# A nanobody against a Daphnia Copia-like protein

The starting design was a 121-residue nanobody set against a largely helical surface of a retrotransposon Copia-like N-terminal domain-containing protein from Daphnia. All structures were predicted, and the binding outcomes were computed from them rather than measured.

Target sequence: MNSAHKDVSHIAKYDGANFSLWKLGLFVLLEQNDLIDVTTGVFTLPEQAGEEIDEDIEDGIEDWRRKDVRARGFILSTTELSQQRLLISCTTAHQMWRTLSAQHLEHAADNRLDVQARFYSY

Starting design: QVQLVESGGGLVQAGGSLRLSCAASGFTFSLSIFWWYRQAPGKEREWVAAISAIKGTTWYADSVKGRFTISRDNAKNTVYLQMNSLKPEDTAVYYCNVLPLVSDDPGDEYWGQGTQVTVSA

Backbone model:
């Protein structure tokens, strides 16, 4: 049995309302697979500095691509279809994470503003 | 609520050392990812170092590898940046940032006020 499939199948899928539970499960999975760096943006796609190809930079690009594809796979497989629609135009795992977290932050900010408005209205 | 307070900055000569601290509260410190960033005058904020939540894995920008060390002390709820062999180009305001894993926060918006590091030639 593929343990990666089993691990993913036990993680609650993100449905738009369970951000904190999903985030915890996702980031444990990402850390177990050494994908924190690409997902959080500390490991970015290396760029060639000149017109000539630097083989060390090319090796870094391939390493980044391998990790990015895996990280995108984990994000998509732990996300319900309704949330996957937000990710259609994303090209990196970091962008996917930022898209879902920004959507959640907007909902959290709306809730905080509504509570503040009701407080000051009383 | 999440609070981050940086300290330990100051004026130091090139080749010297400083240790920055980021005192943290309002979240489960031991289950959090931390970053150090810096911003020099007239430049964009840049990433310096990171430490993961569970395994304590560390990452460094190429410009600081071998000179800076990020660490954490869960008993003191504090993240450190040990900066050795300082250079004038390390002059910046240094910020810590956090992503708590046990919270509803996405983590992006929680920054300390920063601490100034000035390295003279």
């Amino acid at each position: 049995m593929n343990s990666a499939h089993k691990d993913v199948s036990h993680i609650a899928k993100y449905d738009g309302a369970n951000f904190s539970l999903w985030k915890l499960g996702l980031f444990v999975l990402l850390e177990q697979n050494d994908l924190i760096d690409v997902t959080t943006g500390v490991f970015t796609l290396p760029e060639q500095a000149g017109e000539e190809i630097d083989e060390d930079i090319e090796d870094g690009i391939e390493d980044w691509r391998r990790k990015d594809v895996r990280a995108r796979g984990f994000i998509l497989s732990t996300t319900e279809l309704s949330q996957q629609r937000l990710l259609i135009s994303c090209t990196t795992a970091h962008q996917m994470w930022r898209t879902l977290s920004a959507q959640h932050l907007e909902h959290a900010a709306d809730n905080r503003l509504d509570v503040q408005a009701r407080f000051y209205s009383y | 609520q999440v609070q981050l307070v940086e300290s330990g900055g100051g004026l130091v000569q090139a080749g010297g050392s400083l240790r920055l601290s980021c005192a943290a509260s309002g979240f489960t410190f031991s289950l959090s990812i931390f970053w150090w960033y810096r911003q020099a005058p007239g430049k964009e904020r840049e990433w310096v170092a990171a430490i993961s939540a569970i395994k304590g894995t560390t990452w460094y920008a190429d410009s600081v590898k071998g000179r800076f060390t990020i660490s954490r002390d869960n008993a003191k709820n504090t993240v450190y940046l040990q900066m050795n062999s300082l250079k004038p180009e390390d002059t910046a305001v240094y910020y810590c940032n956090v992503l708590p894993l046990v919270s509803d926060d996405p983590g992006d918006e929680y920054w300390g006020q920063g601490t100034q590091v000035t390295v003279s030639a």

Numbering runs sequentially along each chain and follows no antibody scheme.

The binder's CDR2 gathered around target E31, with hydrogen bonds from S52, I54 and K55. Binder I33, L99 and L101 converged on target F27, while binder W35, W47 and W59 covered target I36, D37, T40 and V42. CDR3 also made backbone hydrogen bonds to target K23 and H104. Each step altered the template, meaning the best design so far.

## Step 1: L99V

L99V was predicted to impair binding severely. In CDR3, L99 had rested against target F27 and W97, but the valine variant could not be placed reliably. Valine is one carbon shorter and may have failed to reach these aromatic rings.

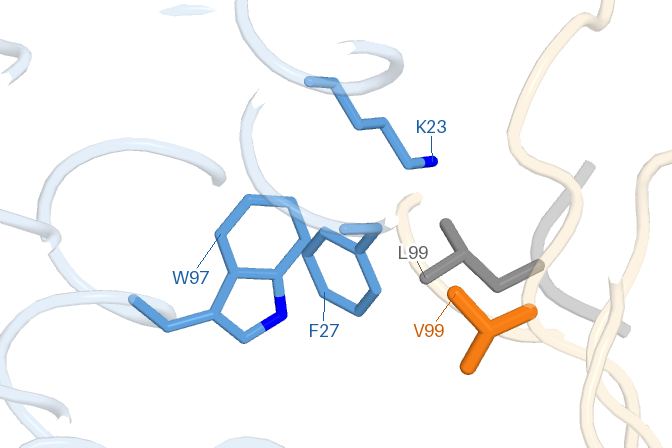
L99V beside target K23, F27 and W97, with the old side chain gray, the new one orange and target residues blue. Dashes in these pictures mark polar contacts in a single prediction; the text counts only contacts that most of the models share.

## Step 2: D104G

In the D104G variant, the binder's modelled hold was weaker. This CDR3 position lost its backbone hydrogen bond to target H104, and its neighbours S103 and D105 lost theirs to target K23. Binder P106 moved from target S101 to H104. Glycine may have loosened a stretch that aspartate helped to shape.

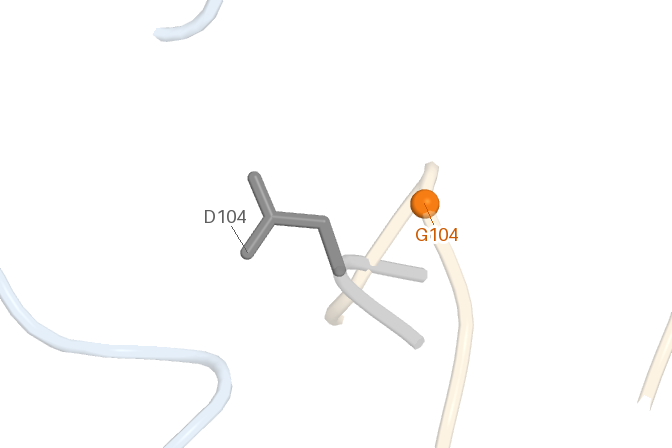
D104G, with the old binder superimposed on the new pose.

## Step 3: I54Y

For the I54Y variant, predicted binding deteriorated sharply. I54 in CDR2 had lain against target V28 and E31, with a backbone hydrogen bond to the latter. No dependable arrangement emerged with tyrosine, whose ring was perhaps too bulky for the site.

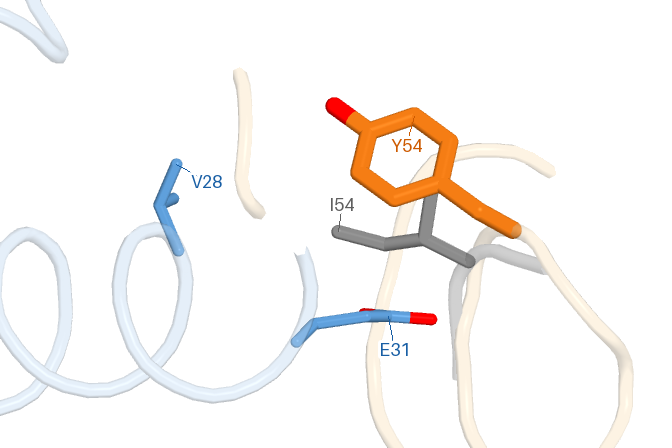
I54Y beside target V28 and E31.

## Step 4: I54V

Next to the template, the I54V variant was predicted to bind far worse. Valine kept both interactions with target E31 but no longer reached V28. The binder shifted, and CDR3 residues 103 to 105 lost their backbone bonds to target K23 and H104. Isoleucine's extra carbon thus seemed to help seat the whole binder.

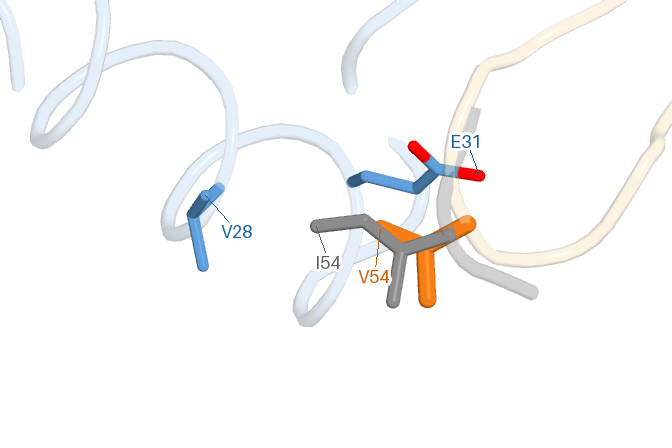
I54V beside target V28 and E31.

## Step 5: A53P

Once A53P was introduced, the computed interaction strengthened, and the variant became the template. Alanine had only grazed target E31, whereas proline packed against it, as did its CDR2 neighbour S52. Proline's ring restricts the backbone and may have steadied the loop.

CDR3 also adjusted: L101 gained contact with target L24, and P106 a backbone bond to target H104. Binder residues 103 to 105 lost their backbone bonds here too, so those bonds appeared not to be essential.

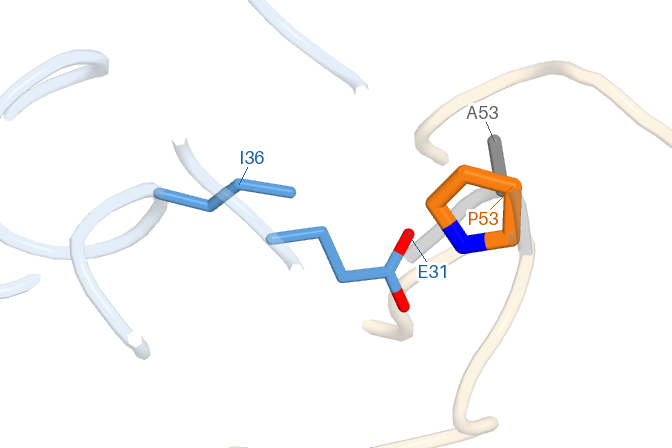
A53P beside target E31 and I36.

## Step 6: L101F

L101F greatly weakened predicted binding. The CDR3 leucine had fitted against target L24 and F27, and with phenylalanine the binder found no convincing position. Both residues are hydrophobic, which suggests a problem of size or shape.

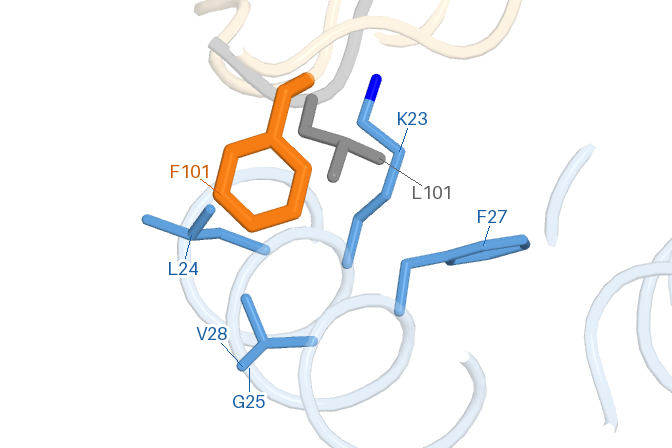
L101F superimposed on the earlier pose, beside target K23, L24, G25, F27 and V28.

## Step 7: W35F

W35F was predicted to improve binding and joined A53P in the template. The smaller ring kept this CDR1 position's contacts with target T40 and V42. Binder W59 gained a hydrogen bond to target D37, and P106 met target L105. In exchange, binder L101 left target L24, while P106 and D108 lost hydrogen bonds to target H104 and S101, respectively. Phenylalanine may have let the surrounding surfaces settle more comfortably.

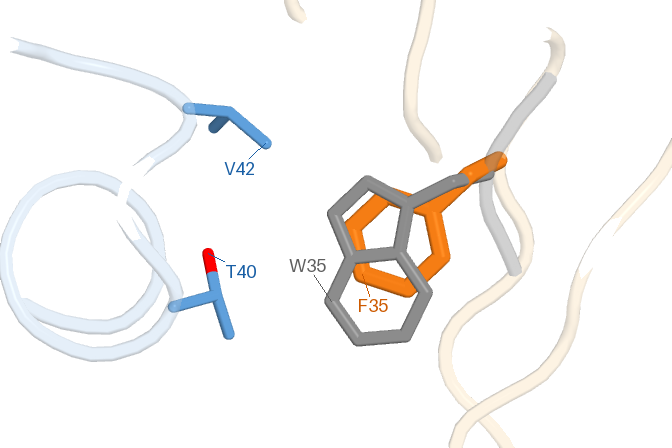
W35F beside target T40 and V42.

## Step 8: P53F

In the P53F variant, the modelled hold was essentially unchanged, so proline stayed. Where proline had packed only against target E31, phenylalanine reached F27, V28, E31 and I36 and made a backbone bond to E31. Binder L101 gained contact with target K23, but W59 lost its hydrogen bond to target D37. That loss, or a more flexible loop, may have offset the broader contact.

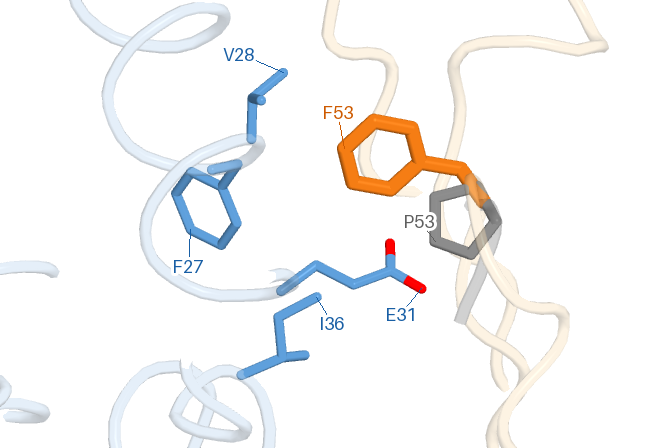
P53F beside target F27, V28, E31 and I36.

## Step 9: L101T

For the L101T variant, computed binding fell steeply. Leucine had lain against target F27, whereas the shorter, polar threonine touched target L24 instead. Together with L101F, this suggested a site that needs leucine's hydrophobic reach without aromatic bulk.

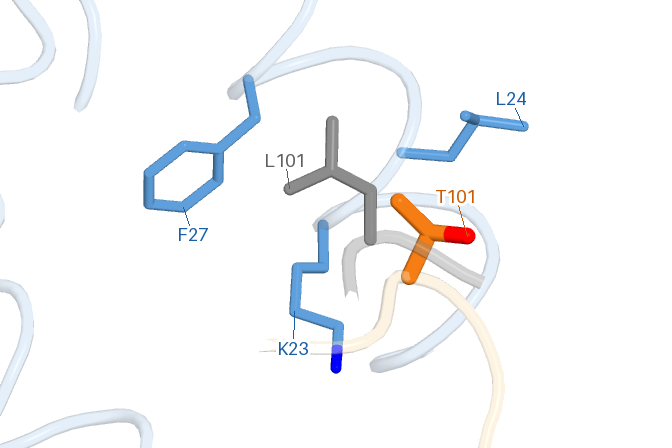
L101T beside target K23, L24 and F27.

## Step 10: E109Y

Compared with the template, E109Y was predicted to bind about equally well and was not kept. The CDR3 glutamate had no consistent partner in this template, while tyrosine leaned on target L105. Although a ring suits a leucine surface, the contact apparently added little.

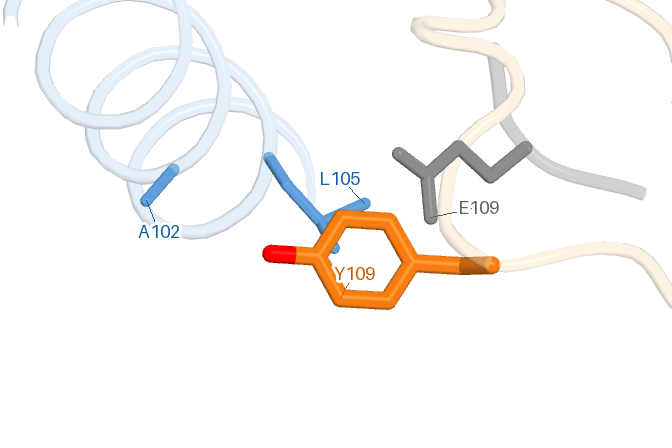
E109Y beside target A102 and L105, with the old binder superimposed on the new pose.

## Step 11: G56L

With G56L in place, the computed interaction remained much the same, and glycine was retained. Either residue merely brushed target E31 from CDR2, so the added side chain probably found little surface to bury.

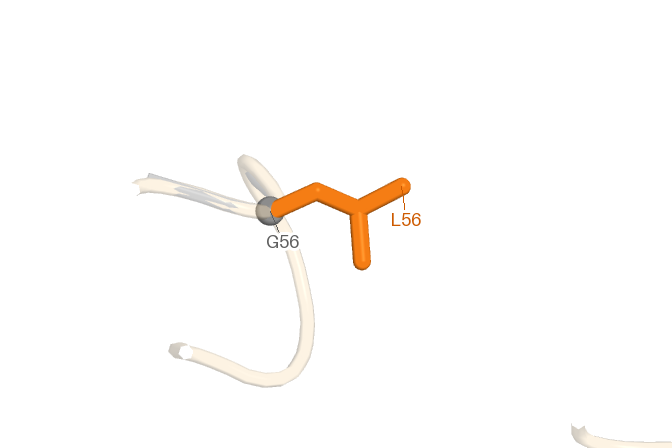
The G56L replacement in close-up.

## Step 12: P106F

P106F left predicted binding about unchanged and was set aside. The CDR3 proline had touched target F19, H104 and L105. Phenylalanine kept L105 and traded the others for target W97 and S101, while binder D104 settled against target H104. The two arrangements seemed to be of similar value.

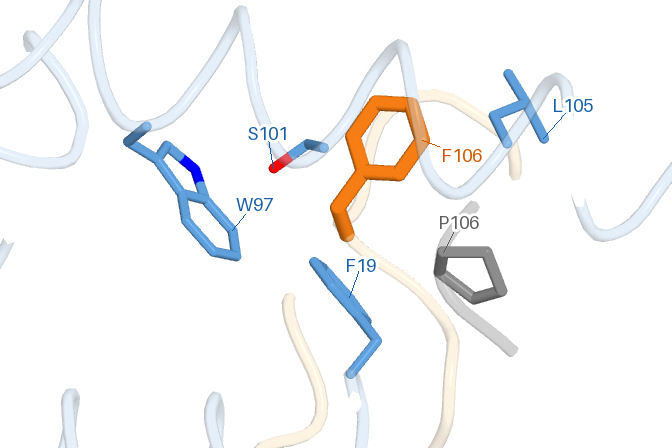
P106F beside target F19, W97, S101 and L105, with the old binder superimposed on the new pose.

## Step 13: P106Y

P106Y made no appreciable difference to predicted binding, and proline again remained. Tyrosine abandoned proline's partners for target A108 and R112. Three different sets of contacts had now served about equally, suggesting a permissive position.

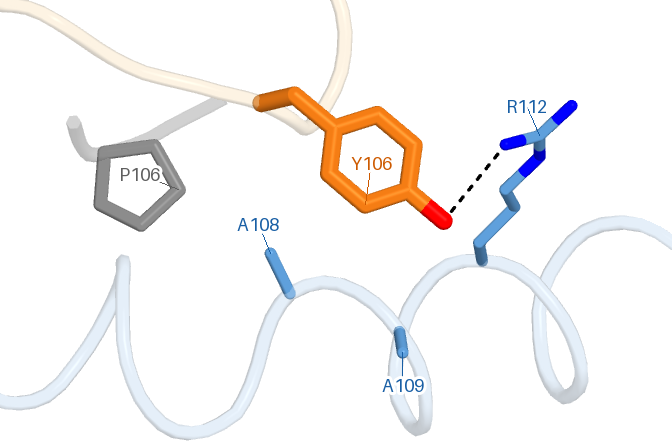
P106Y beside target A108, A109 and R112, with the old binder superimposed on the new pose.

## Step 14: S103G

In the S103G variant, the modelled hold was stronger, and the replacement entered the template. Serine had only skimmed target S20 and K23, whereas glycine formed a backbone hydrogen bond to K23. Glycine can adopt backbone angles that strain other residues, which may have eased CDR3's approach to the helix.

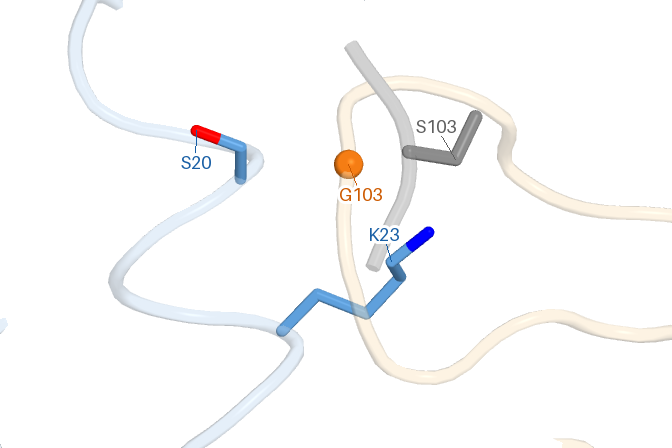
S103G beside target S20 and K23.

## Step 15: I33F

For the I33F variant, predicted binding deteriorated greatly. The new CDR1 ring kept isoleucine's contacts with target F27 and I36 and added E31. Binder P53 lost its own contact with E31, while binder E109 gained one with target L105. The ring may have crowded CDR2, although the contacts alone do not explain so large a loss.

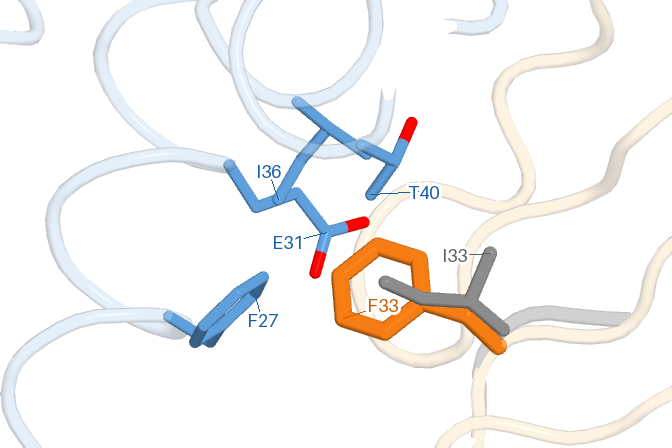
I33F beside target F27, E31, I36 and T40.

## Step 16: I54K

Next to the template, the I54K variant was predicted to bind worse. Lysine kept the backbone bond to target E31 but lost the packing against V28 and E31, and formed no salt bridge despite its opposite charge. All three replacements here pointed to a preference for isoleucine's shape, though the contacts leave unclear why lysine cost least.

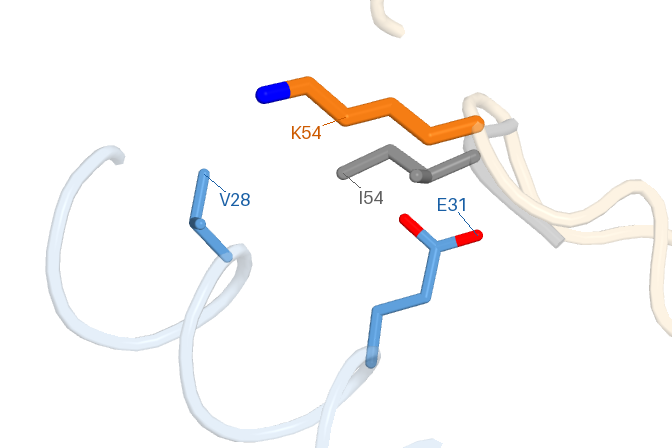
I54K beside target V28 and E31.

## The resulting design: W35F/A53P/S103G

The best design carried W35F/A53P/S103G. It was predicted to bind far better than the starting design, through a confidently modelled interface.

Final sequence: QVQLVESGGGLVQAGGSLRLSCAASGFTFSLSIFFWYRQAPGKEREWVAAISPIKGTTWYADSVKGRFTISRDNAKNTVYLQMNSLKPEDTAVYYCNVLPLVGDDPGDEYWGQGTQVTVSA

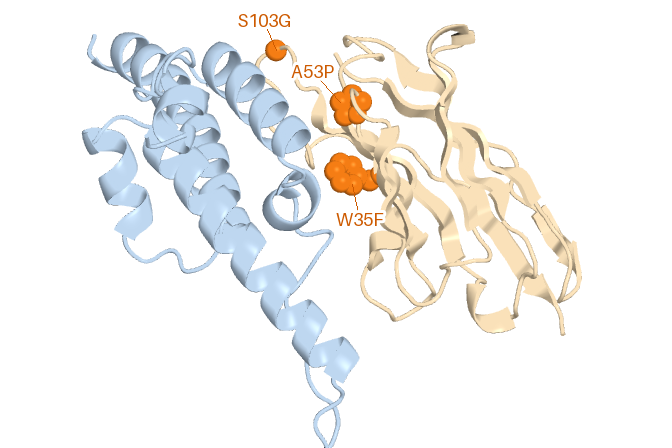
The final complex, with the target pale blue, the binder pale orange and side chains that differ from the start as orange spheres.

## What this target wants from a binder

The predictions favor closely fitted aliphatic side chains at the centre: binder I33, L99 and L101 around target F27, and binder I54 against target V28 and E31. The replacements to avoid are aromatic rings at binder positions 33, 54 and 101, shorter side chains at 54, 99 and 101, and lysine at 54.

Around that centre, they favor proline over alanine at binder position 53, with phenylalanine serving about as well, and phenylalanine over tryptophan at 35, facing target T40 and V42. Glycine is favored at binder position 103, beside target K23, but was unfavorable at 104 in the starting design.

The final model also held hydrogen bonds from CDR2 to target E31, from binder W59 to target D37 and from CDR3 to target K23 and H104, plus a salt bridge from binder K55 to target D34. Their individual contributions were not isolated. Larger side chains at binder positions 56, 106 and 109 brought no predicted gain, so the models favor preserving the central fit over simply adding bulk or contacts.